User: The target is a Tetratrico peptide repeat group 5 domain-containing protein from a marine sediment metagenome.

Target sequence: MPNLTEQKRKANELRKAGNCKEALLLYRNLWKETGDKFDGAGFLHCLRKLELFDEAIVLADELIVKYPNFQNAFFVLIDSNYS

Starting nanobody: QVQLQESGGGLVQAGSSLRLACAATGSISLIMRMGWYRQAPGKQRGMVAIIHFFGTTIYADSVKGRFTISRDNAKNTVYLQMNSLKPEDTATYYCHARILNRVGGIVVIEDYWGQGTQVTVSS

Co-folded model of the target and the binder:
């Protein structure tokens, strides 16, 4: 069973190093297991950097429902012309 | 176009359980979320439970610990397991889905509602 604290640390390191592909796999599990807004923000960041825009829009909707004042999620929804 | 069909409502005594189901059919690219809302006479429609694409669930405070939302992705169906029912749970229960479709590369986000299923809990 993965240690969630270690997953957070590794996901953040990978994201900051620009390796969003590997970070995304960790953030997907972190979001599922924790529902924490900072894990959601990392997840959203990686989806946007990898240009997975449909999933980014879906996650932004989920974040706004759970965390109504989460501005990064709101920006993804407003920018509907991304494809 | 998308249709939502609810089932599983009925008349039960307080303390009983019911399981609602809602199947989504039609032109569905991606279901962003599905959930249950309820409306009693003279009241506004209120959220009961939501399940999102990535699996996060949200419940109204009044049903936490008693109701469980779940999903069968293969059937585009959500379920609401309602335990320890109270007369205050009496309402018409509506299924809701928010769906993302693409038409010519343009994102279209639409909300769909079922016709409703009656749940009546007698004391």
């Amino acid at each position: 069973m993965p240690n969630l604290t270690e997953q957070k640390r590794k996901a953040n390191e990978l994201r900051k190093a620009g390796n969003c592909k590997e970070a995304l796999l960790l953030y997907r599990n972190l979001w599922k297991e924790t529902g924490d807004k900072f894990d959601g923000a990392g997840f959203l960041h990686c989806l946007r950097k990898l240009e997975l825009f449909d999933e980014a829009i879906v996650l932004a909707d989920e974040l706004i429902v759970k965390y109504p004042n989460f501005q990064n999620a709101f920006f993804v929804l407003i920018d509907s012309n991304y494809s | 176009q998308v249709q939502l069909q609810e089932s599983g409502g009925g008349l039960v005594q307080a303390g009983s359980s019911l399981r609602l189901a809602c199947a989504a059919t039609g032109s569905i690219s991606l279901i962003m979320r599905m959930g249950w809302y309820r409306q009693a006479p003279g009241k506004q429609r209120g959220m009961v439970a939501i399940i999102h694409f990535f699996g996060t669930t949200i419940y109204a405070d009044s049903v936490k610990g008693r109701f469980t939302i779940s999903r069968d992705n293969a059937k585009n169906t959500v379920y609401l397991q309602m335990n320890s029912l109270k007369p205050e749970d009496t309402a018409t229960y509506y299924c809701h889905a928010r769906i993302l479709n693409r038409v010519g590369g343009i994102v279209v986000i639409e909300d769909y509602w079922g016709q409703g299923t009656q749940v009546t809990v007698s004391s």

Advisor: All structures and binding effects discussed here are computed predictions, not measurements.

User: Numbering each chain sequentially, what does p.Ile58Thr in the binder's CDR2 do?

Advisor: It is expected to help, and the variant becomes the parent, the design that later changes build on. Ile58 rests against target Val65 and Lys66, whereas threonine hydrogen-bonds to Lys66. That polar partnership may outweigh the lost packing, which includes binder Thr56 against target Glu62 and binder Arg102 against target Asp54.

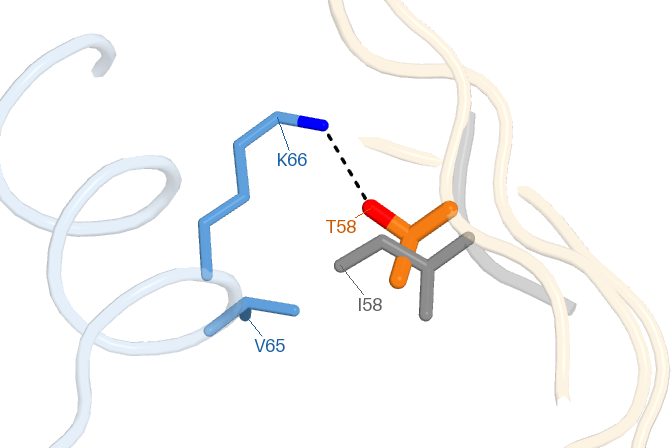
The change p.Ile58Thr, with the old side chain gray, the new one orange, and target Val65 and Lys66 blue. The close-ups each come from a single predicted structure, whose polar contacts are dashed; the text follows the consensus of the predictions, so the two can differ.

User: What about p.His52Phe in the same loop?

Advisor: The calculation favors it, so it is carried forward. Phenylalanine keeps histidine's contacts with target Glu62 and Val65 and also reaches Lys66, while binder Thr56 gains a hydrogen bond to that lysine. The larger, nonpolar ring probably suits the valine and the carbon stems of its charged neighbors.

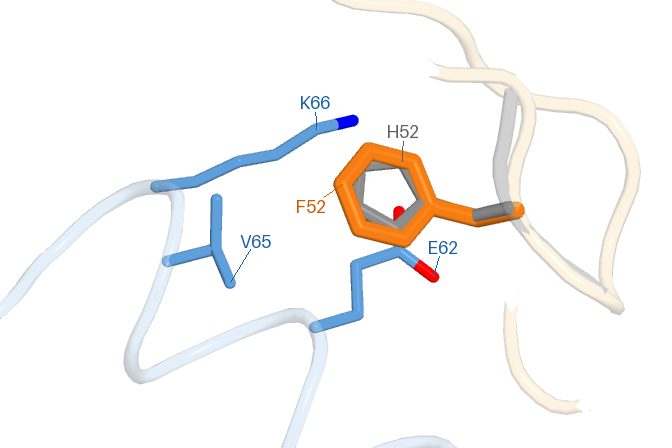
The change p.His52Phe beside target Glu62, Val65 and Lys66.

User: How does p.Leu30Gly in CDR1 fare?

Advisor: It underperforms in silico, and the parent stays. Leucine lies against target Val58, but glycine has no side chain and makes no lasting contact, presumably leaving that hydrophobic spot less covered.

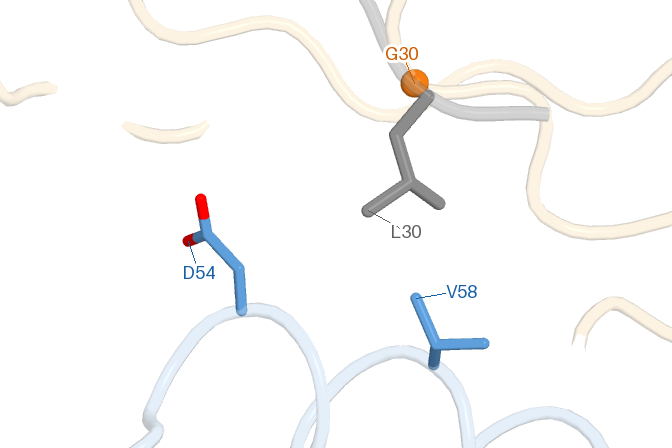
The change p.Leu30Gly near target Asp54 and Val58.

User: And p.Phe54His in CDR2?

Advisor: This variant is expected to be a weaker binder and is set aside. Histidine touches target Phe43, Glu55 and Leu59 as phenylalanine does, and adds a hydrogen bond to Glu55. The bond apparently cannot repay the cost of placing a more polar ring beside hydrophobic residues.

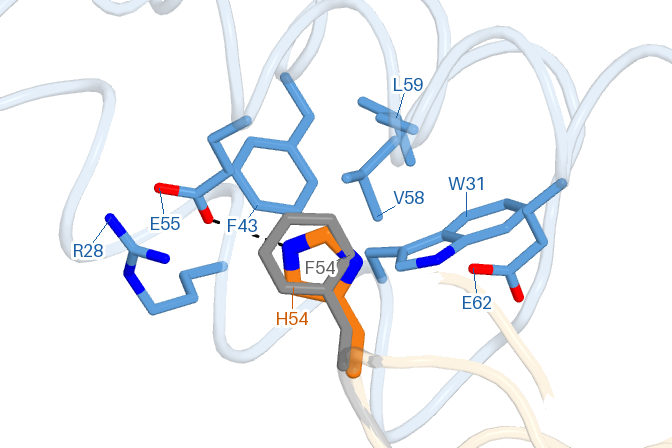
The change p.Phe54His among target residues including Phe43, Glu55 and Leu59.

User: What happens with p.Phe52Ile + p.Thr57Ser + p.Gly105Val, spanning CDR2 and CDR3?

Advisor: The combination is strongly disfavored by the calculation and is dropped. Ile52 keeps target Glu62 but loses Val65 and Lys66. Binder Thr56 loses its hydrogen bonds to Glu62 and Lys66, although binder Phe53 and Phe54 gain backbone bonds to Glu62. Ser57 gives up a faint touch on Lys66, and position 105 has no stable contact either way. This step alone cannot assign the blame.

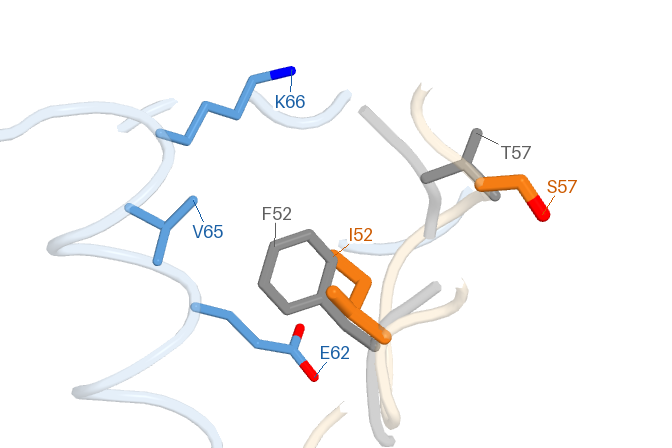
The changes p.Phe52Ile + p.Thr57Ser with target Glu62, Val65 and Lys66.

User: How does p.Phe52Leu compare with the parent?

Advisor: It is expected to hurt, so phenylalanine stays. Leucine still meets target Glu62 and Val65 but misses Lys66, and binder Thr56 loses both hydrogen bonds. New backbone bonds from binder Phe53 and Phe54 to target Glu62, and contact between Phe54 and target Trp31, do not seem to compensate.

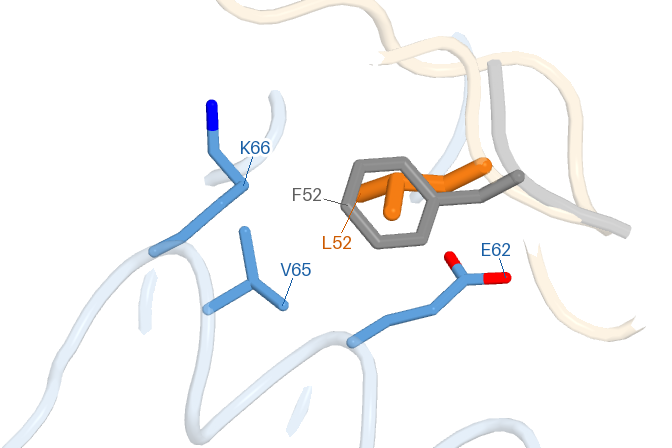
The change p.Phe52Leu against target Glu62, Val65 and Lys66.

User: What does p.Leu100Asn do in CDR3?

Advisor: It underperforms by a wide margin in silico and is not kept. Leucine sits against target Ile57, whereas asparagine only grazes Asp54. Binder Leu30 also loses target Val58, suggesting that this polar replacement loosens the hydrophobic patch beyond its own position.

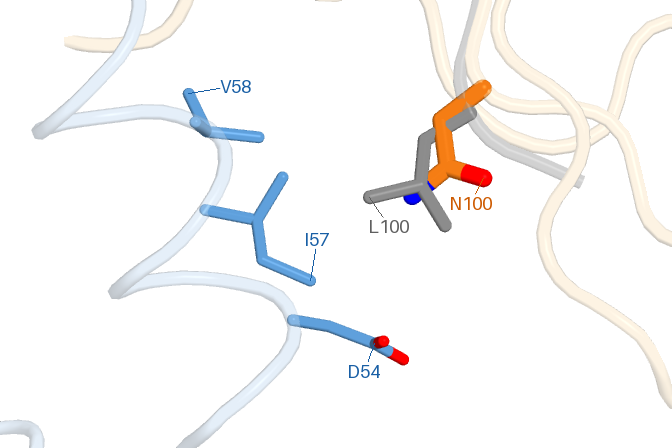
The change p.Leu100Asn near target Asp54, Ile57 and Val58.

User: And p.Arg33Gln in CDR1?

Advisor: The result is expected to be a much weaker binder, so arginine remains. Arg33 forms a salt bridge with target Asp61, while the shorter, neutral glutamine merely brushes Asp61 and Val65. Losing the charge pair is the likely cause.

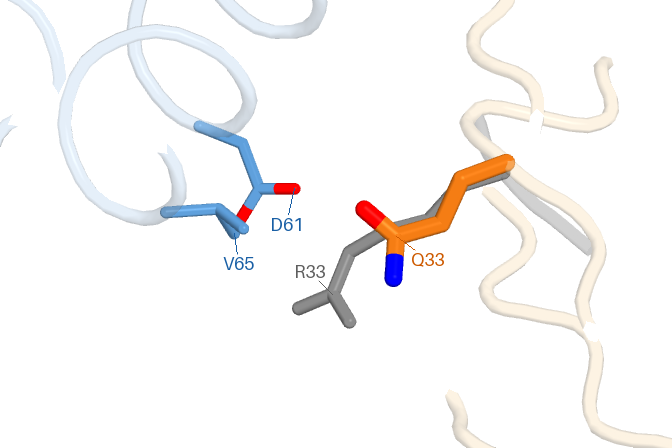
The change p.Arg33Gln beside target Asp61 and Val65.

User: What does p.Phe52Ile do by itself?

Advisor: The calculation strongly disfavors it, and the parent is retained. Isoleucine again holds only target Glu62, and binder Thr56 loses both hydrogen bonds. Binder Leu30 and Phe53 pick up contacts with target Asp54 and Glu55, respectively, yet this single change suffices for a large predicted loss. Branching close to the backbone may make isoleucine a poorer substitute for the ring than leucine.

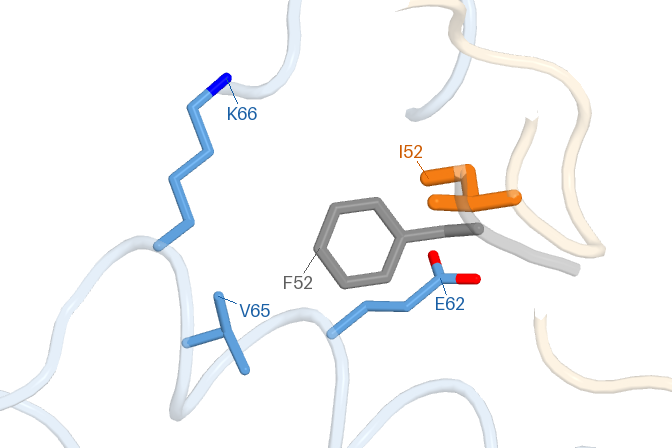
The change p.Phe52Ile with target Glu62, Val65 and Lys66.

User: How about p.Phe52Tyr?

Advisor: It is expected to hurt greatly and is discarded. Phenylalanine lies across target Glu62, Val65 and Lys66, but the tyrosine variant cannot be placed reliably on the target. The extra hydroxyl may not fit, though there are no dependable contacts to confirm that.

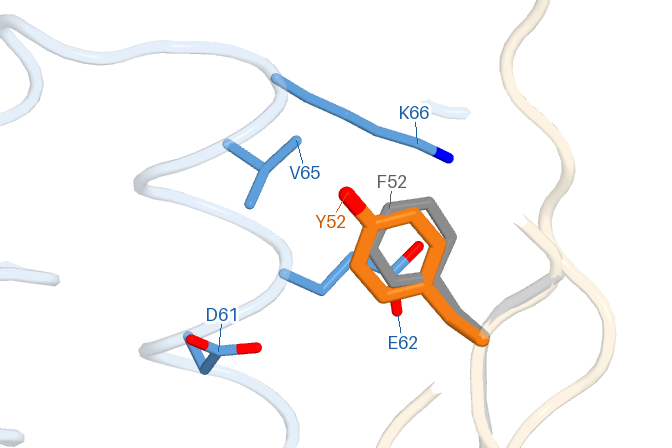
The p.Phe52Tyr variant laid onto the parent's pose, with target Asp61, Glu62, Val65 and Lys66.

User: Back in CDR1, what comes of p.Leu30Asp?

Advisor: This step underperforms in silico, so leucine stays. Contact with target Val58 disappears, and the new carboxylate sits near target Asp54, where repulsion is likely. Together with the glycine result, this suggests that position 30 needs nonpolar bulk.

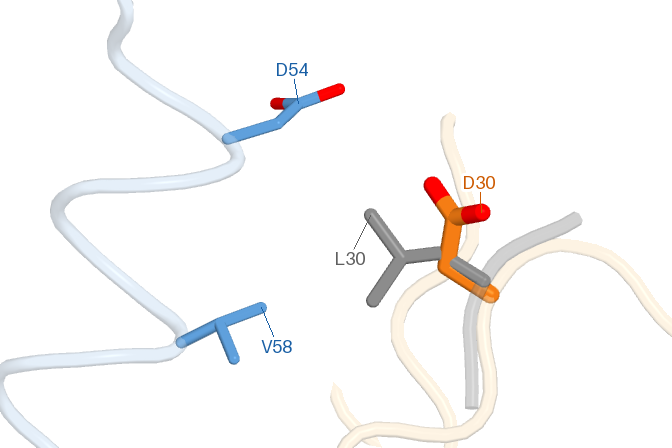
The change p.Leu30Asp near target Asp54 and Val58.

User: What is the effect of p.Phe54Ser?

Advisor: A weaker binder is expected, and the change is dropped. Serine hydrogen-bonds to target Glu62 but gives up the ring's contacts with Phe43, Glu55 and Leu59. Elsewhere, binder Arg33 gains packing against target Asp61, and binder Val107 loses target Ile57. As with histidine, a hydrogen bond seems a poor trade for a hydrophobic ring.

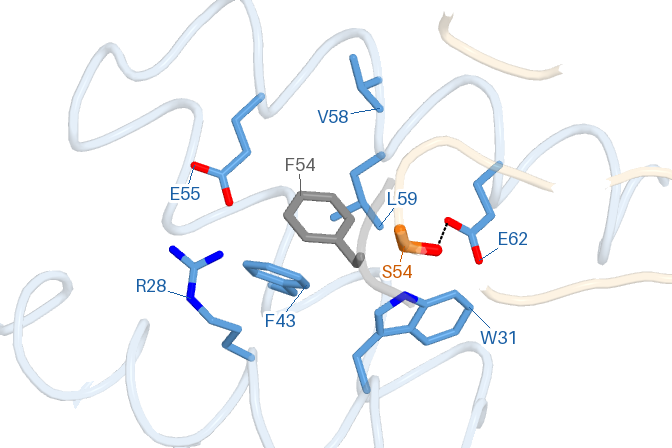
The change p.Phe54Ser among target residues including Phe43, Glu55, Leu59 and Glu62.

User: And p.Arg102Gly in CDR3?

Advisor: It is disfavored by the calculation, leaving the parent in place. Glycine makes no lasting contact, so the salt bridge to target Asp54 vanishes, and binder Leu100 also comes away from target Ile57. Both the missing charge and a more flexible loop could contribute.

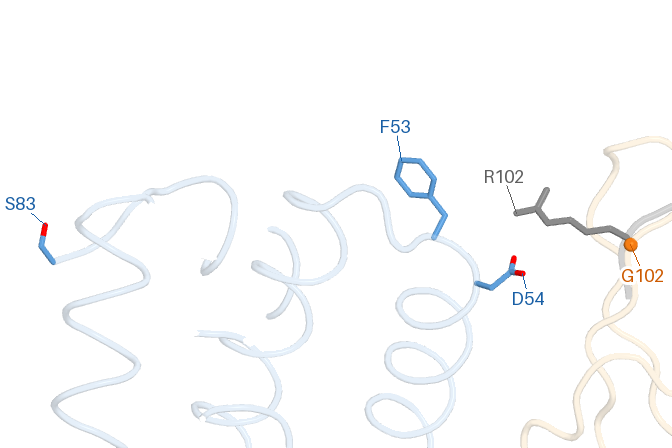
The change p.Arg102Gly with the target's Phe53, Asp54 and Ser83.

User: What about p.Gly105Lys, further along that loop?

Advisor: It performs about like the parent in silico and is not adopted. Neither residue engages the target consistently, which probably explains why the added charge matters so little.

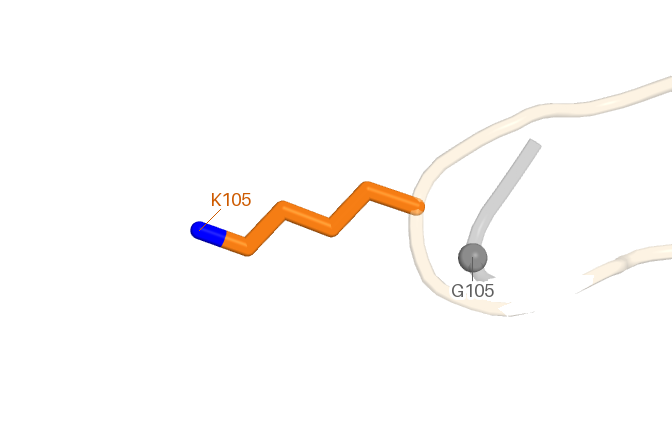
The change p.Gly105Lys, with no target residue close enough to draw.

User: How does p.Ile109Leu, also in CDR3, turn out?

Advisor: The calculation is essentially indifferent, so isoleucine stays. Ile109 skims target Ile57 and Asn81, while leucine settles more fully against Ile57. That closer contact brings no clear predicted benefit.

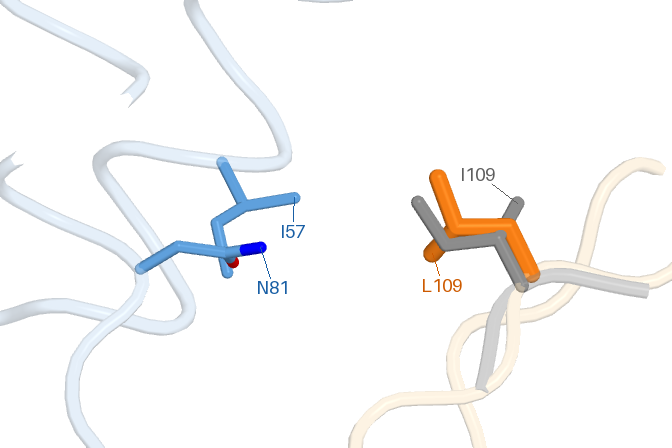
The change p.Ile109Leu beside target Ile57 and Asn81.

User: What happens with p.Ile28Thr + p.Phe53His + p.Thr56Asn, across CDR1 and CDR2?

Advisor: This variant is expected to be a stronger binder and becomes the parent. Position 28 has no stable target contact before or after. His53 keeps phenylalanine's contact with target Val58 and adds a backbone hydrogen bond to Glu62. Asn56 retains threonine's bond to target Lys66 but exchanges the one to Glu62 for bonds to the backbone of target Trp31 and Lys32.

Binder Phe54 also gains contact with Trp31 and a backbone bond to Glu62, and binder Arg33 reaches target Val65. The wider hydrogen-bond network plausibly helps, but no single change can be credited.

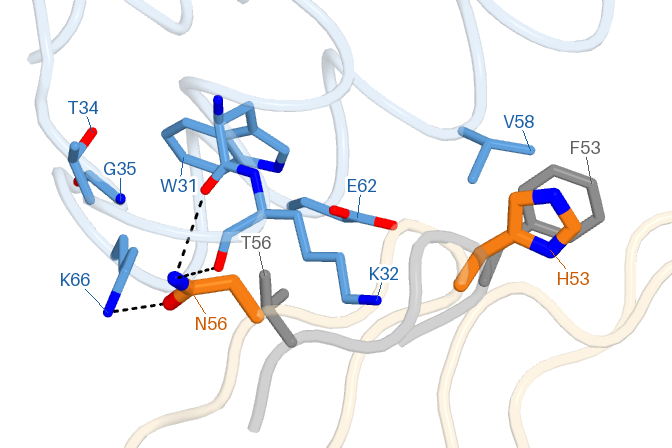
The changes p.Phe53His + p.Thr56Asn with target residues including Trp31, Lys32, Val58, Glu62 and Lys66.

User: On that parent, what does p.Thr57Ser in CDR2 do?

Advisor: It is expected to be neutral, and threonine is retained. Both residues hydrogen-bond to target Lys66 through their backbone, so the methyl group appears dispensable.

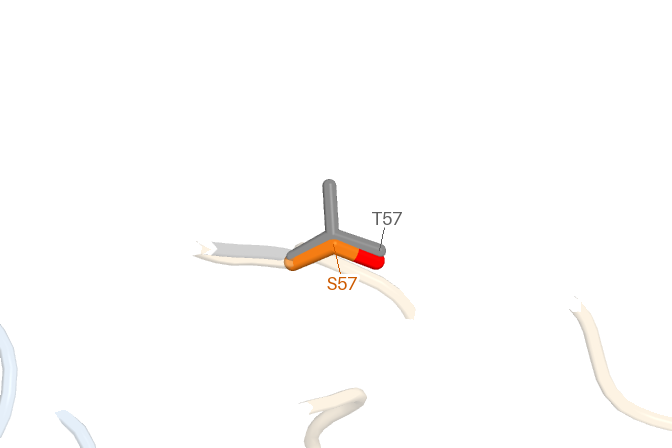
A close-up of p.Thr57Ser, with no target residue drawn.

User: Which design is best overall?

Advisor: The one carrying p.Ile28Thr + p.His52Phe + p.Phe53His + p.Thr56Asn + p.Ile58Thr. It far outperforms the starting nanobody in silico, and its interface is predicted with confidence.

Final sequence: QVQLQESGGGLVQAGSSLRLACAATGSTSLIMRMGWYRQAPGKQRGMVAIIFHFGNTTYADSVKGRFTISRDNAKNTVYLQMNSLKPEDTATYYCHARILNRVGGIVVIEDYWGQGTQVTVSS

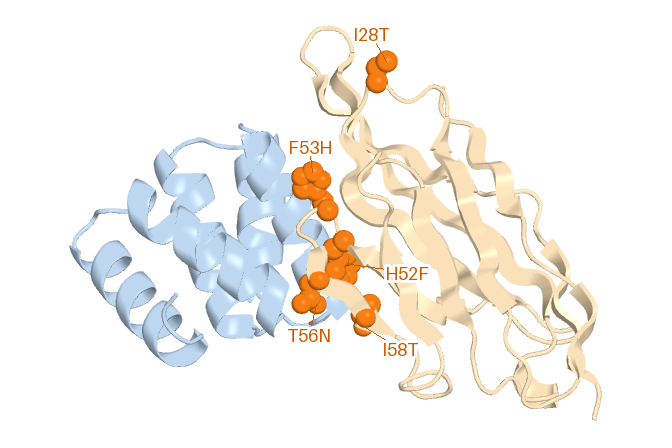
The final complex, with the target pale blue, the binder pale orange, and side chains that differ from the start as orange spheres.

User: What does this target want from a binder?

Advisor: The predictions favor hydrophobic cover along the target's helical surface, with positive charges meeting its aspartates. Binder Leu30 and Met32 cover target Val58, while binder Leu100 and Val107 cover target Ile57. Binder Arg33 and Arg98 pair with target Asp61, and binder Arg102 with target Asp54. Met32, Arg98 and Val107 are never varied, so their roles rest on modelled contacts alone.

In CDR2, the calculation prefers phenylalanine at 52, spanning target Glu62, Val65 and Lys66, and at 54, against target Phe43 and Leu59. It also favors small polar residues nearby: Thr58, although its bond to Lys66 is not among the final contacts, and Asn56, tested only alongside Thr28 and His53.

The predictions argue against aliphatic residues or tyrosine at 52, polar replacements at 54 or 100, glycine or aspartate at 30, and removing the arginine at 33 or 102. The largest predicted penalties come from disturbing binder Arg33, Phe52 and Leu100.